Nanobody variants against a Parcubacteria family 2 glycosyl transferase

The surface covered by the nanobody lay in the N-terminal part of the target, a family 2 glycosyl transferase from the unclassified Parcubacteria group. It comprised parts of two helices, a short stretch of strand and the neighbouring loops. All structures and binding outcomes here were computed, not measured.

Target sequence: MISVVIPCHNEEQGIQKVIPKLPQGAEIIVVDNNCTDTTASVAQGLGARVVKEKTPGYGITIRKGLQEATGDIIVVLDGDGQYPAERIPEAISFLEQKAFDFVSCSRFPLKQPDAMSFTRVLGNRLLTVAANIMFGLRLRDSQSGMWVFKKKVLEMIRFENSSMPFSEEIKIKVAKHPQLRLGEYHISYAPRVGDSSLFPLKHGWQNLTYLLKLRTQLWFKK

Starting nanobody: DVQLVESGGGLVQAGGSLRLSCAASGFTDITLSEYWGRQAPGKGREWVSGINTQGGNIAYASSVKGRFTISRDNAKNTLYLQMNNLKPEDTALYYCAKRVRERGGYYTYWGQGTQVTVSS

Folding the sequences together gives this model.
């Protein structure tokens, strides 16, 4: 069984686009991170299970949904309509046929140039290069928010970040684990549905400082 | 075999009303939700209104809130959409969907749709 975890903060328009495109047979978990709009009601009306997380943060919201997931295959994607929910079956097939434990869905190279500003592309590229150098990786997209992985990953690695750096934490820790295999699957990233709440400079700084923190932790732990 | 059949569509003048019906048959599993969607010519699919059958929660898209009312008759196993104060923008193919928990997963079933045309 597949479980789909969708972290949401005021995504009433986006989830109407995302949820109907999810694969048949999937458990759908929408995590309500202090929504003030109709996100929760709309998600419930579309047949999703809504769980609440009062503490603000991307990472803590995802971790709440991961605790609730019951499927053997877990899918995470944002509720803003930018990630192609219709490509989930292909990403799962890629995970299974290549015997990966975790697949990150790379937004790069962009198939739709309007999906992301040049500044955001550059920032994501620089963060990905930094992560690759610091950890000896070959990621195309360290910051992607769409992932497909086996539930056993959650049993083998503890994930701790409560904010935006969670997306890089999960990829780096899986990639460095001696018993787990990480792959990347290229997707088409679309323009956002609804208003953005991202703060690019703040989130970029958070992501960079987390890379340094994680590298230091691995250094002292060997 | 499971089936969803919509009816009640048609041509109506702006400001008018229509009541859509969606008759469900062959469903033996637990229903999680039922909803209406629509697809206007040349546009993508749009969710209109839904009902969570476990908690009785009802939600509407902002474009129809206050004008449309979703309801369900459990005895007839039929979902309704009362559409009042119709506008030309409401012209679309309207379809119902039913999400159920089956052995082995959660599945969504769709009907074929009923056409609603609102003239100015």
């Amino acid at each position: 069984m597949i479980s789909v975890v969708i972290p949401c903060h005021n995504e009433e328009q986006g989830i109407q686009k995302v949820i109907p495109k999810l694969p048949q047979g999937a458990e759908i978990i929408v995590v309500d991170n202090n929504c003030t709009d109709t996100t929760a009601s709309v998600a419930q009306g579309l047949g999703a299970r809504v769980v609440k997380e009062k503490t603000p943060g991307y990472g803590i919201t995802i971790r709440k949904g991961l605790q609730e997931a019951t499927g053997d295959i877990i899918v995470v994607l944002d509720g803003d309509g930018q990630y192609p929910a219709e490509r989930i079956p292909e990403a799962i097939s890629f995970l299974e046929q290549k015997a990966f434990d975790f697949v990150s869905c790379s937004r790069f190279p962009l198939k739709q140039p309007d999906a992301m500003s040049f500044t955001r592309v550059l920032g994501n590229r620089l963060l990905t290069v930094a992560a690759n150098i610091m950890f000896g990786l070959r990621l195309r997209d360290s910051q992607s928010g769409m992932w497909v992985f086996k539930k056993k990953v959650l049993e083998m690695i503890r994930f701790e970040n409560s904010s935006m750096p969670f997306s890089e934490e999960i990829k780096i820790k899986v990639a460095k684990h001696p018993q787990l295999r990480l792959g990347e699957y290229h997707i088409s990233y679309a323009p956002r549905v609804g208003d953005s709440s991202l703060f690019p400079l703040k989130h970029g700084w958070q992501n960079l400082t987390y890379l340094l923190k994680l590298r230091t932790q691995l250094w002292f732990k060997k | 075999d499971v089936q969803l059949v919509e009816s009640g569509g048609g041509l109506v003048q702006a400001g008018g009303s229509l009541r859509l019906s969606c008759a469900a048959s062959g469903f033996t599993d637990i229903t999680l939700s039922e909803y209406w969607g629509r697809q206007a010519p040349g546009k993508g699919r749009e969710w209109v209104s839904g009902i969570n059958t476990q908690g009785g929660n009802i939600a509407y898209a902002s474009s129809v809130k206050g004008r449309f009312t979703i309801s369900r008759d459990n005895a007839k196993n039929t979902l309704y959409l009362q559409m009042n104060n119709l506008k030309p923008e409401d012209t679309a193919l309207y379809y119902c969907a039913k999400r159920v928990r089956e052995r082995g997963g959660y599945y969504t079933y769709w009907g074929q749709g009923t056409q609603v045309t609102v003239s100015s």

Residues are numbered sequentially along each chain, not by an antibody scheme. Initially, the binder's CDR1, CDR2 and framework Trp47 covered the target from Ser41 to Gly47, while CDR3 lay mainly along target Gln24 to Ile28.

Step 1. S33A removed the hydroxyl of binder Ser33, a CDR1 residue hydrogen-bonded to the backbone of target Gly47. According to the prediction, the variant bound the target better than the starting design, and it became the running best. Ala33 only brushed target Gln44 through Gly47. The hydrogen bond may not have repaid the cost of stripping water from the hydroxyl.

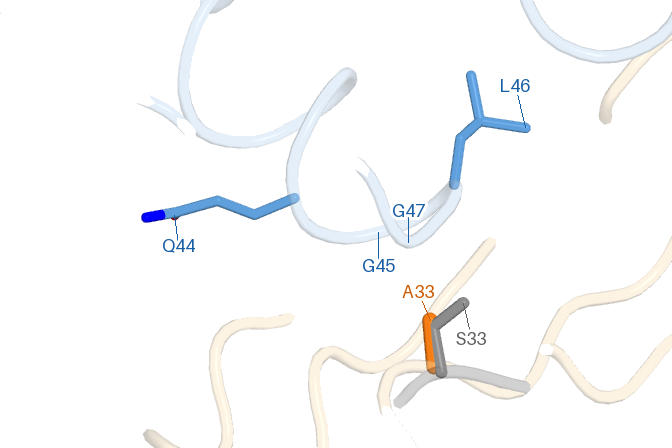
S33A beside target Gln44 to Gly47, with the old side chain gray, the new one orange and the target's residues blue. Throughout, dashed lines are the polar contacts of just the one model drawn; the text counts only contacts that most of the models share.

Step 2. L32Y put an aromatic ring in place of CDR1 Leu32, which grazed target Gly47. The entry for L32Y was a predicted regression from the running best, so leucine stayed. Tyr32 rested more fully against Gly47, and the contacts did not explain the decline.

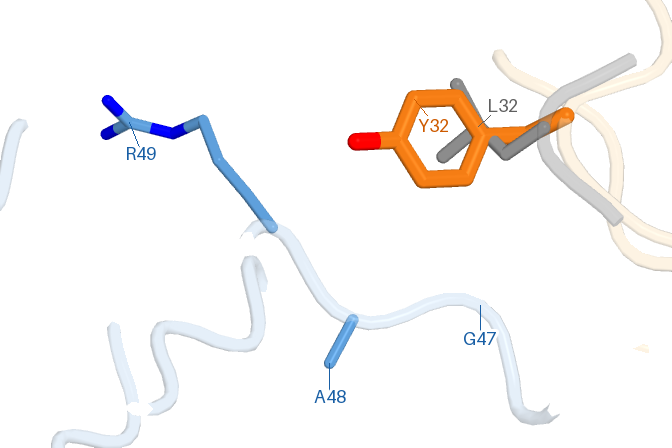
L32Y with target Gly47, Ala48 and Arg49.

Step 3. G50L added a branched side chain at CDR2 Gly50, which lay just within reach of target Gly45. With G50L in place, predicted binding fell steeply, and the mutation was dropped. The variant could not be placed reliably on the target. Leucine probably needed more room than this close approach to the helix allowed.

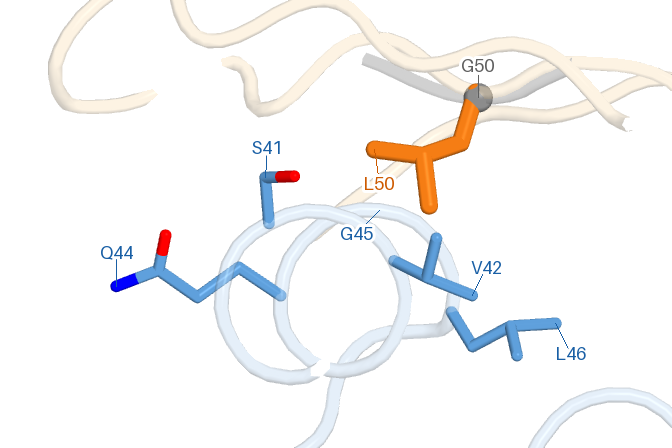
G50L laid onto the earlier design's pose, with target Ser41, Val42, Gln44, Gly45 and Leu46.

Step 4. Y106P replaced CDR3 Tyr106, which lay against target Met1, Ala26 and Glu27 and shared a backbone hydrogen bond with target Gly25. When Y106P was applied, modelled contact with the target weakened greatly, and tyrosine was retained. No dependable bound arrangement emerged. Proline lacks both the aromatic ring and a backbone NH, and it restricts loop shape; any of these could have mattered.

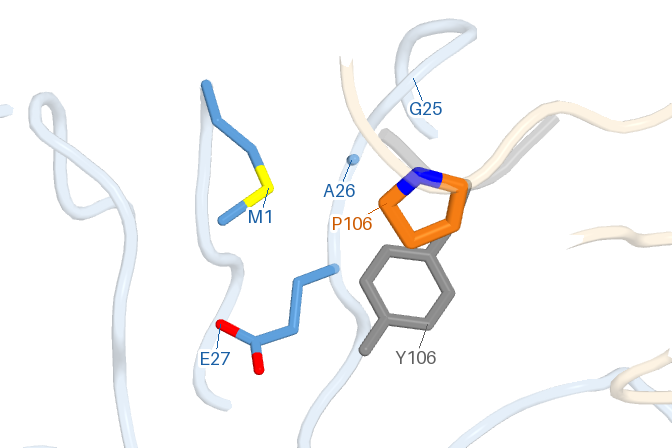
Y106P with target Met1, Gly25, Ala26 and Glu27.

Step 5. R99N shortened CDR3 Arg99, which hydrogen-bonded to the backbone of target Ala26 and Gly47 and leaned on Ile28 and Gly47. The variant was predicted to bind far worse than the running best and was set aside. Its position on the target was uncertain. Asparagine was presumably too short to bridge the two target segments as arginine had.

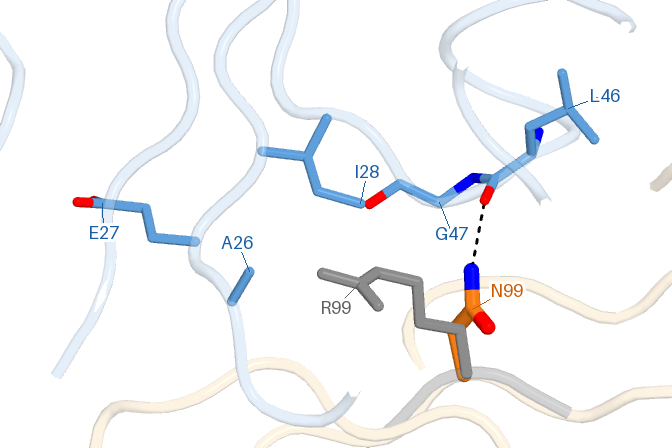
R99N with target Ala26, Glu27, Ile28, Leu46 and Gly47.

Step 6. G105Q gave a polar side chain to CDR3 Gly105, which skimmed target Met1 and Gly25. G105Q was entered as a large computed regression, leaving the running best unchanged. There was no trustworthy complex from which to read new contacts. The loop may have depended on glycine's small size or unusual backbone freedom.

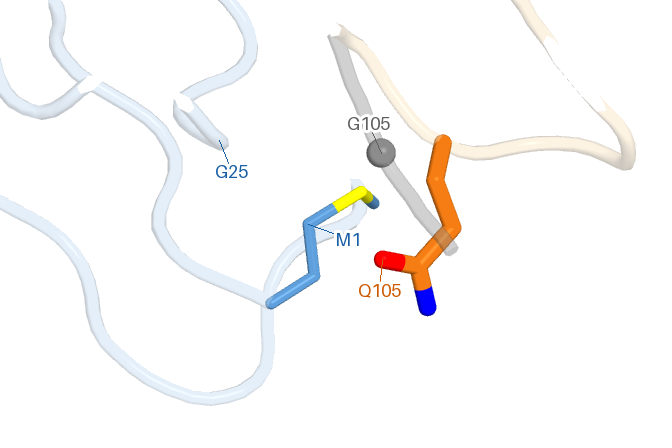
G105Q with target Met1 and Gly25.

Step 7. G55T changed CDR2 Gly55, which had no consistent contact with the target. With G55T in place, predicted binding rose, and the mutation joined S33A in the running best. Thr55 made only glancing contact with target Gln44. That touch may have helped, or the beta-branched residue may have steadied the loop.

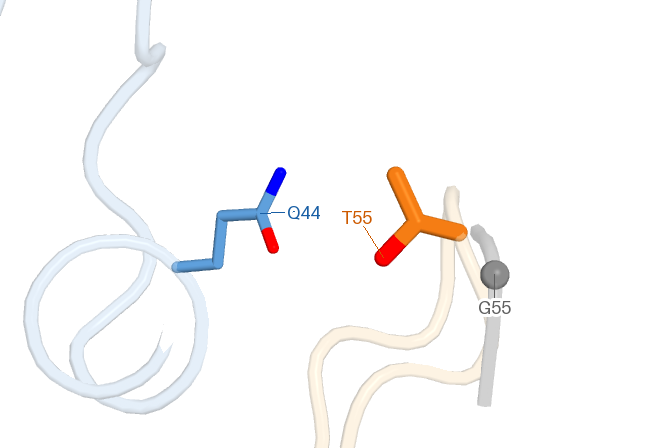
G55T with target Gln44.

Step 8. G50S placed a small polar side chain at binder Gly50, which lightly touched target Gly45. When G50S was applied, modelled binding weakened sharply, so glycine stayed. Ser50 pressed against Gly45 and hydrogen-bonded to its backbone, but binder Ala59 lost its packing against target Ser41. Together with the leucine result, this suggested that even a small side chain here disturbed the seating of CDR2 on the helix.

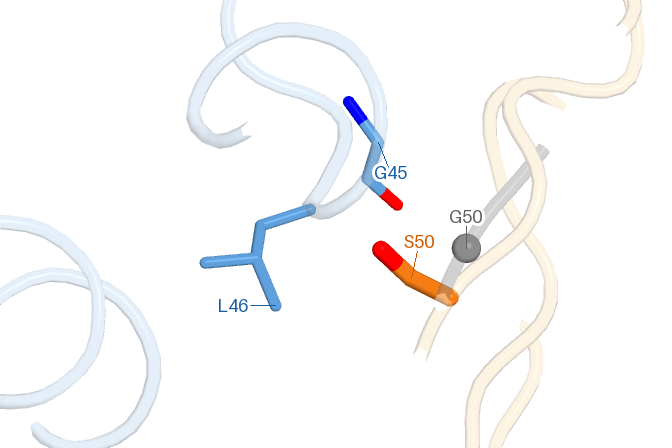
G50S with target Gly45 and Leu46.

Step 9. G105Y introduced a ring at binder Gly105, whose contact with target Met1 and Gly25 was faint. According to the prediction, this variant bound far worse than the running best, and it was not kept. Tyr105 did settle against both residues, so lost contact was not the explanation. As glutamine had also fared badly, a loop shape that required glycine seemed plausible.

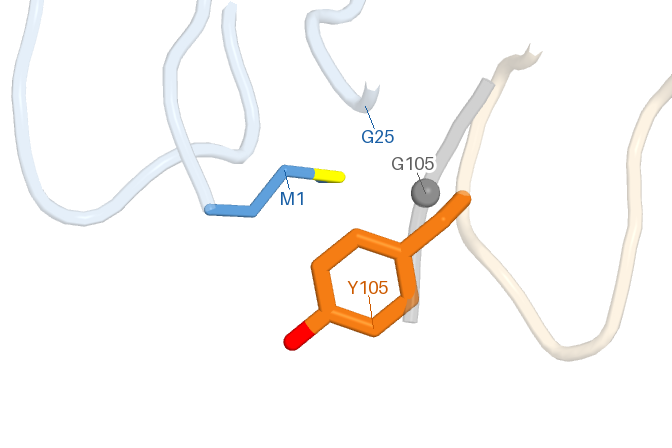
G105Y with target Met1 and Gly25.

Step 10. Y106A trimmed binder Tyr106, which covered target Met1, Ala26 and Glu27 and bonded through its backbone to Gly25. The entry for Y106A was a large predicted regression, and the running best stood. Ala106 kept the backbone bond but lost the packing, and binder Arg99 lost its hydrogen bond to target Gly47. The ring, absent from the proline variant too, apparently supplied contact of its own and helped position the arginine.

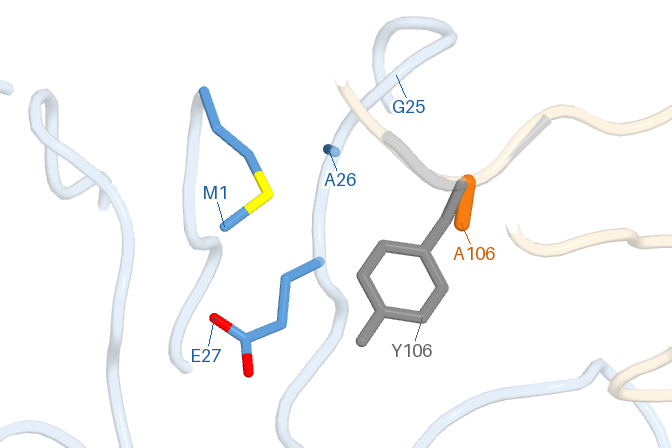
Y106A with target Met1, Gly25, Ala26 and Glu27.

Step 11. Y107T put a smaller residue at CDR3 Tyr107, which rested on target Gln24 and Gly25. With Y107T in place, computed binding fell a long way, and the mutation was discarded. Thr107 scarcely reached Gln24. A broad, flat ring was probably better suited to covering the backbone exposed at the target's glycine.

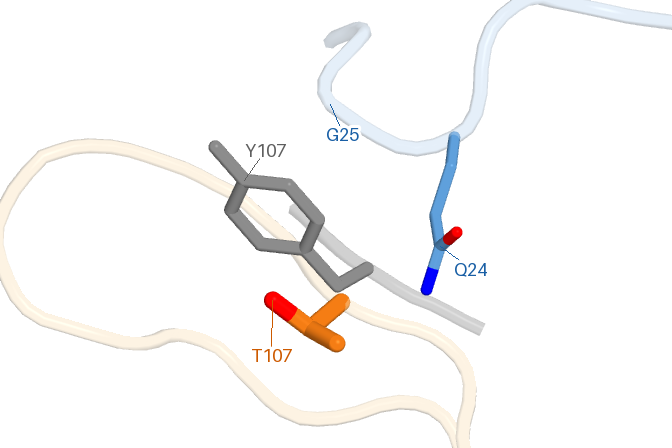
Y107T with target Gln24 and Gly25.

Step 12. E34S removed the negative charge of CDR1 Glu34, which had marginal contact with target Gly45. When E34S was applied, predicted binding persisted about unchanged, and the running best kept glutamate. Ser34 made the same marginal contact, suggesting that this side chain contributed little to the interface.

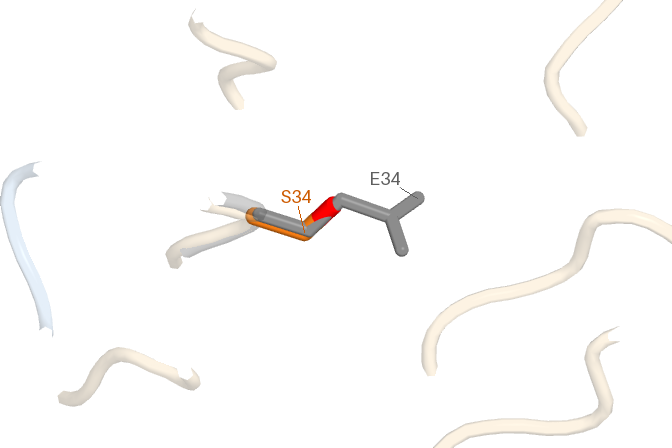
E34S, with no target residue near enough to be drawn.

Step 13. N57V made CDR2 position 57 nonpolar; in the running best, Asn57 lay against target Ser41 and hydrogen-bonded to target Gln44. The variant was predicted to bind better and became the running best. Val57 packed against both residues, and binder Thr55 now formed a hydrogen bond to Gln44. The gain likely came from this division of labour, with valine supplying a compact nonpolar surface and threonine the polar partner.

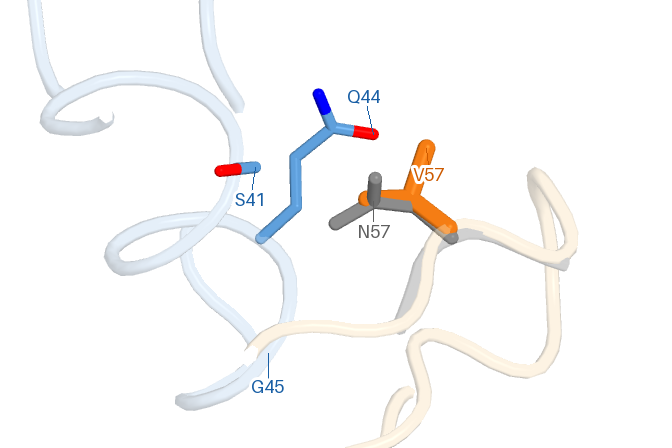
N57V with target Ser41, Gln44 and Gly45.

Step 14. V57Y enlarged binder Val57, which sat against target Ser41 and Gln44. V57Y was entered as a large predicted regression, so valine remained. Tyr57 held on to Ser41 but no longer packed against Gln44, and the bond from binder Thr55 to Gln44 disappeared. The ring was probably too bulky for the arrangement that valine allowed.

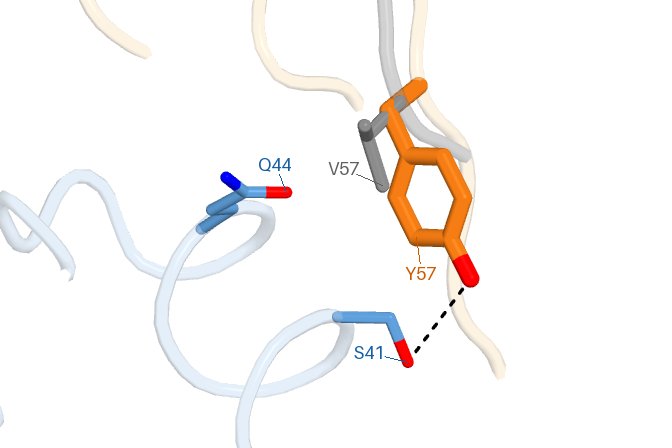
V57Y with target Ser41 and Gln44.

The best design overall was S33A+G55T+N57V. It was predicted to bind far better than the start, with a confidently modelled interface.

Final nanobody: DVQLVESGGGLVQAGGSLRLSCAASGFTDITLAEYWGRQAPGKGREWVSGINTQTGVIAYASSVKGRFTISRDNAKNTLYLQMNNLKPEDTALYYCAKRVRERGGYYTYWGQGTQVTVSS

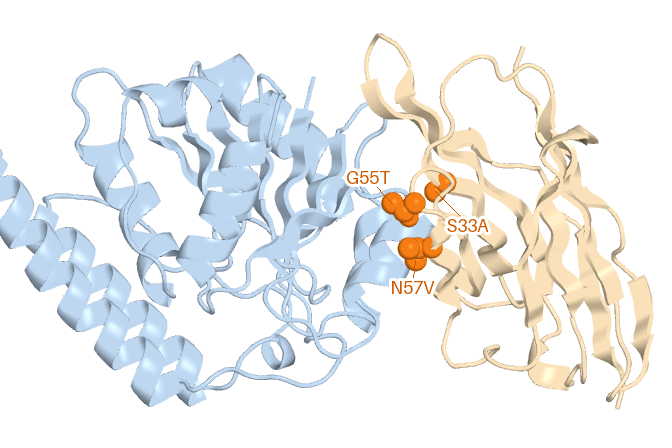
The whole final complex, with the target pale blue, the binder pale orange and the side chains of S33A+G55T+N57V as orange spheres.

For this target, the predictions favored a CDR3 with Arg99 bridging the backbone of target Ala26 and Gly47, and aromatic Tyr106 and Tyr107 covering target Met1 and Gln24 to Glu27. Along the helix bearing target Gln44, they favored compact binder residues: alanine at 33, valine at 57 and a hydrogen-bonding threonine at 55. Binder Tyr35, Trp47, Asn52, Ala59 and Thr108 also formed the interface but were not varied.

The predictions disfavored replacing binder Gly50 or Gly105, shortening the side chains at 99, 106 or 107, and placing tyrosine at 32 or 57. An added contact or hydrogen bond did not by itself improve predicted binding; the way each residue fitted among its neighbours appeared to matter more.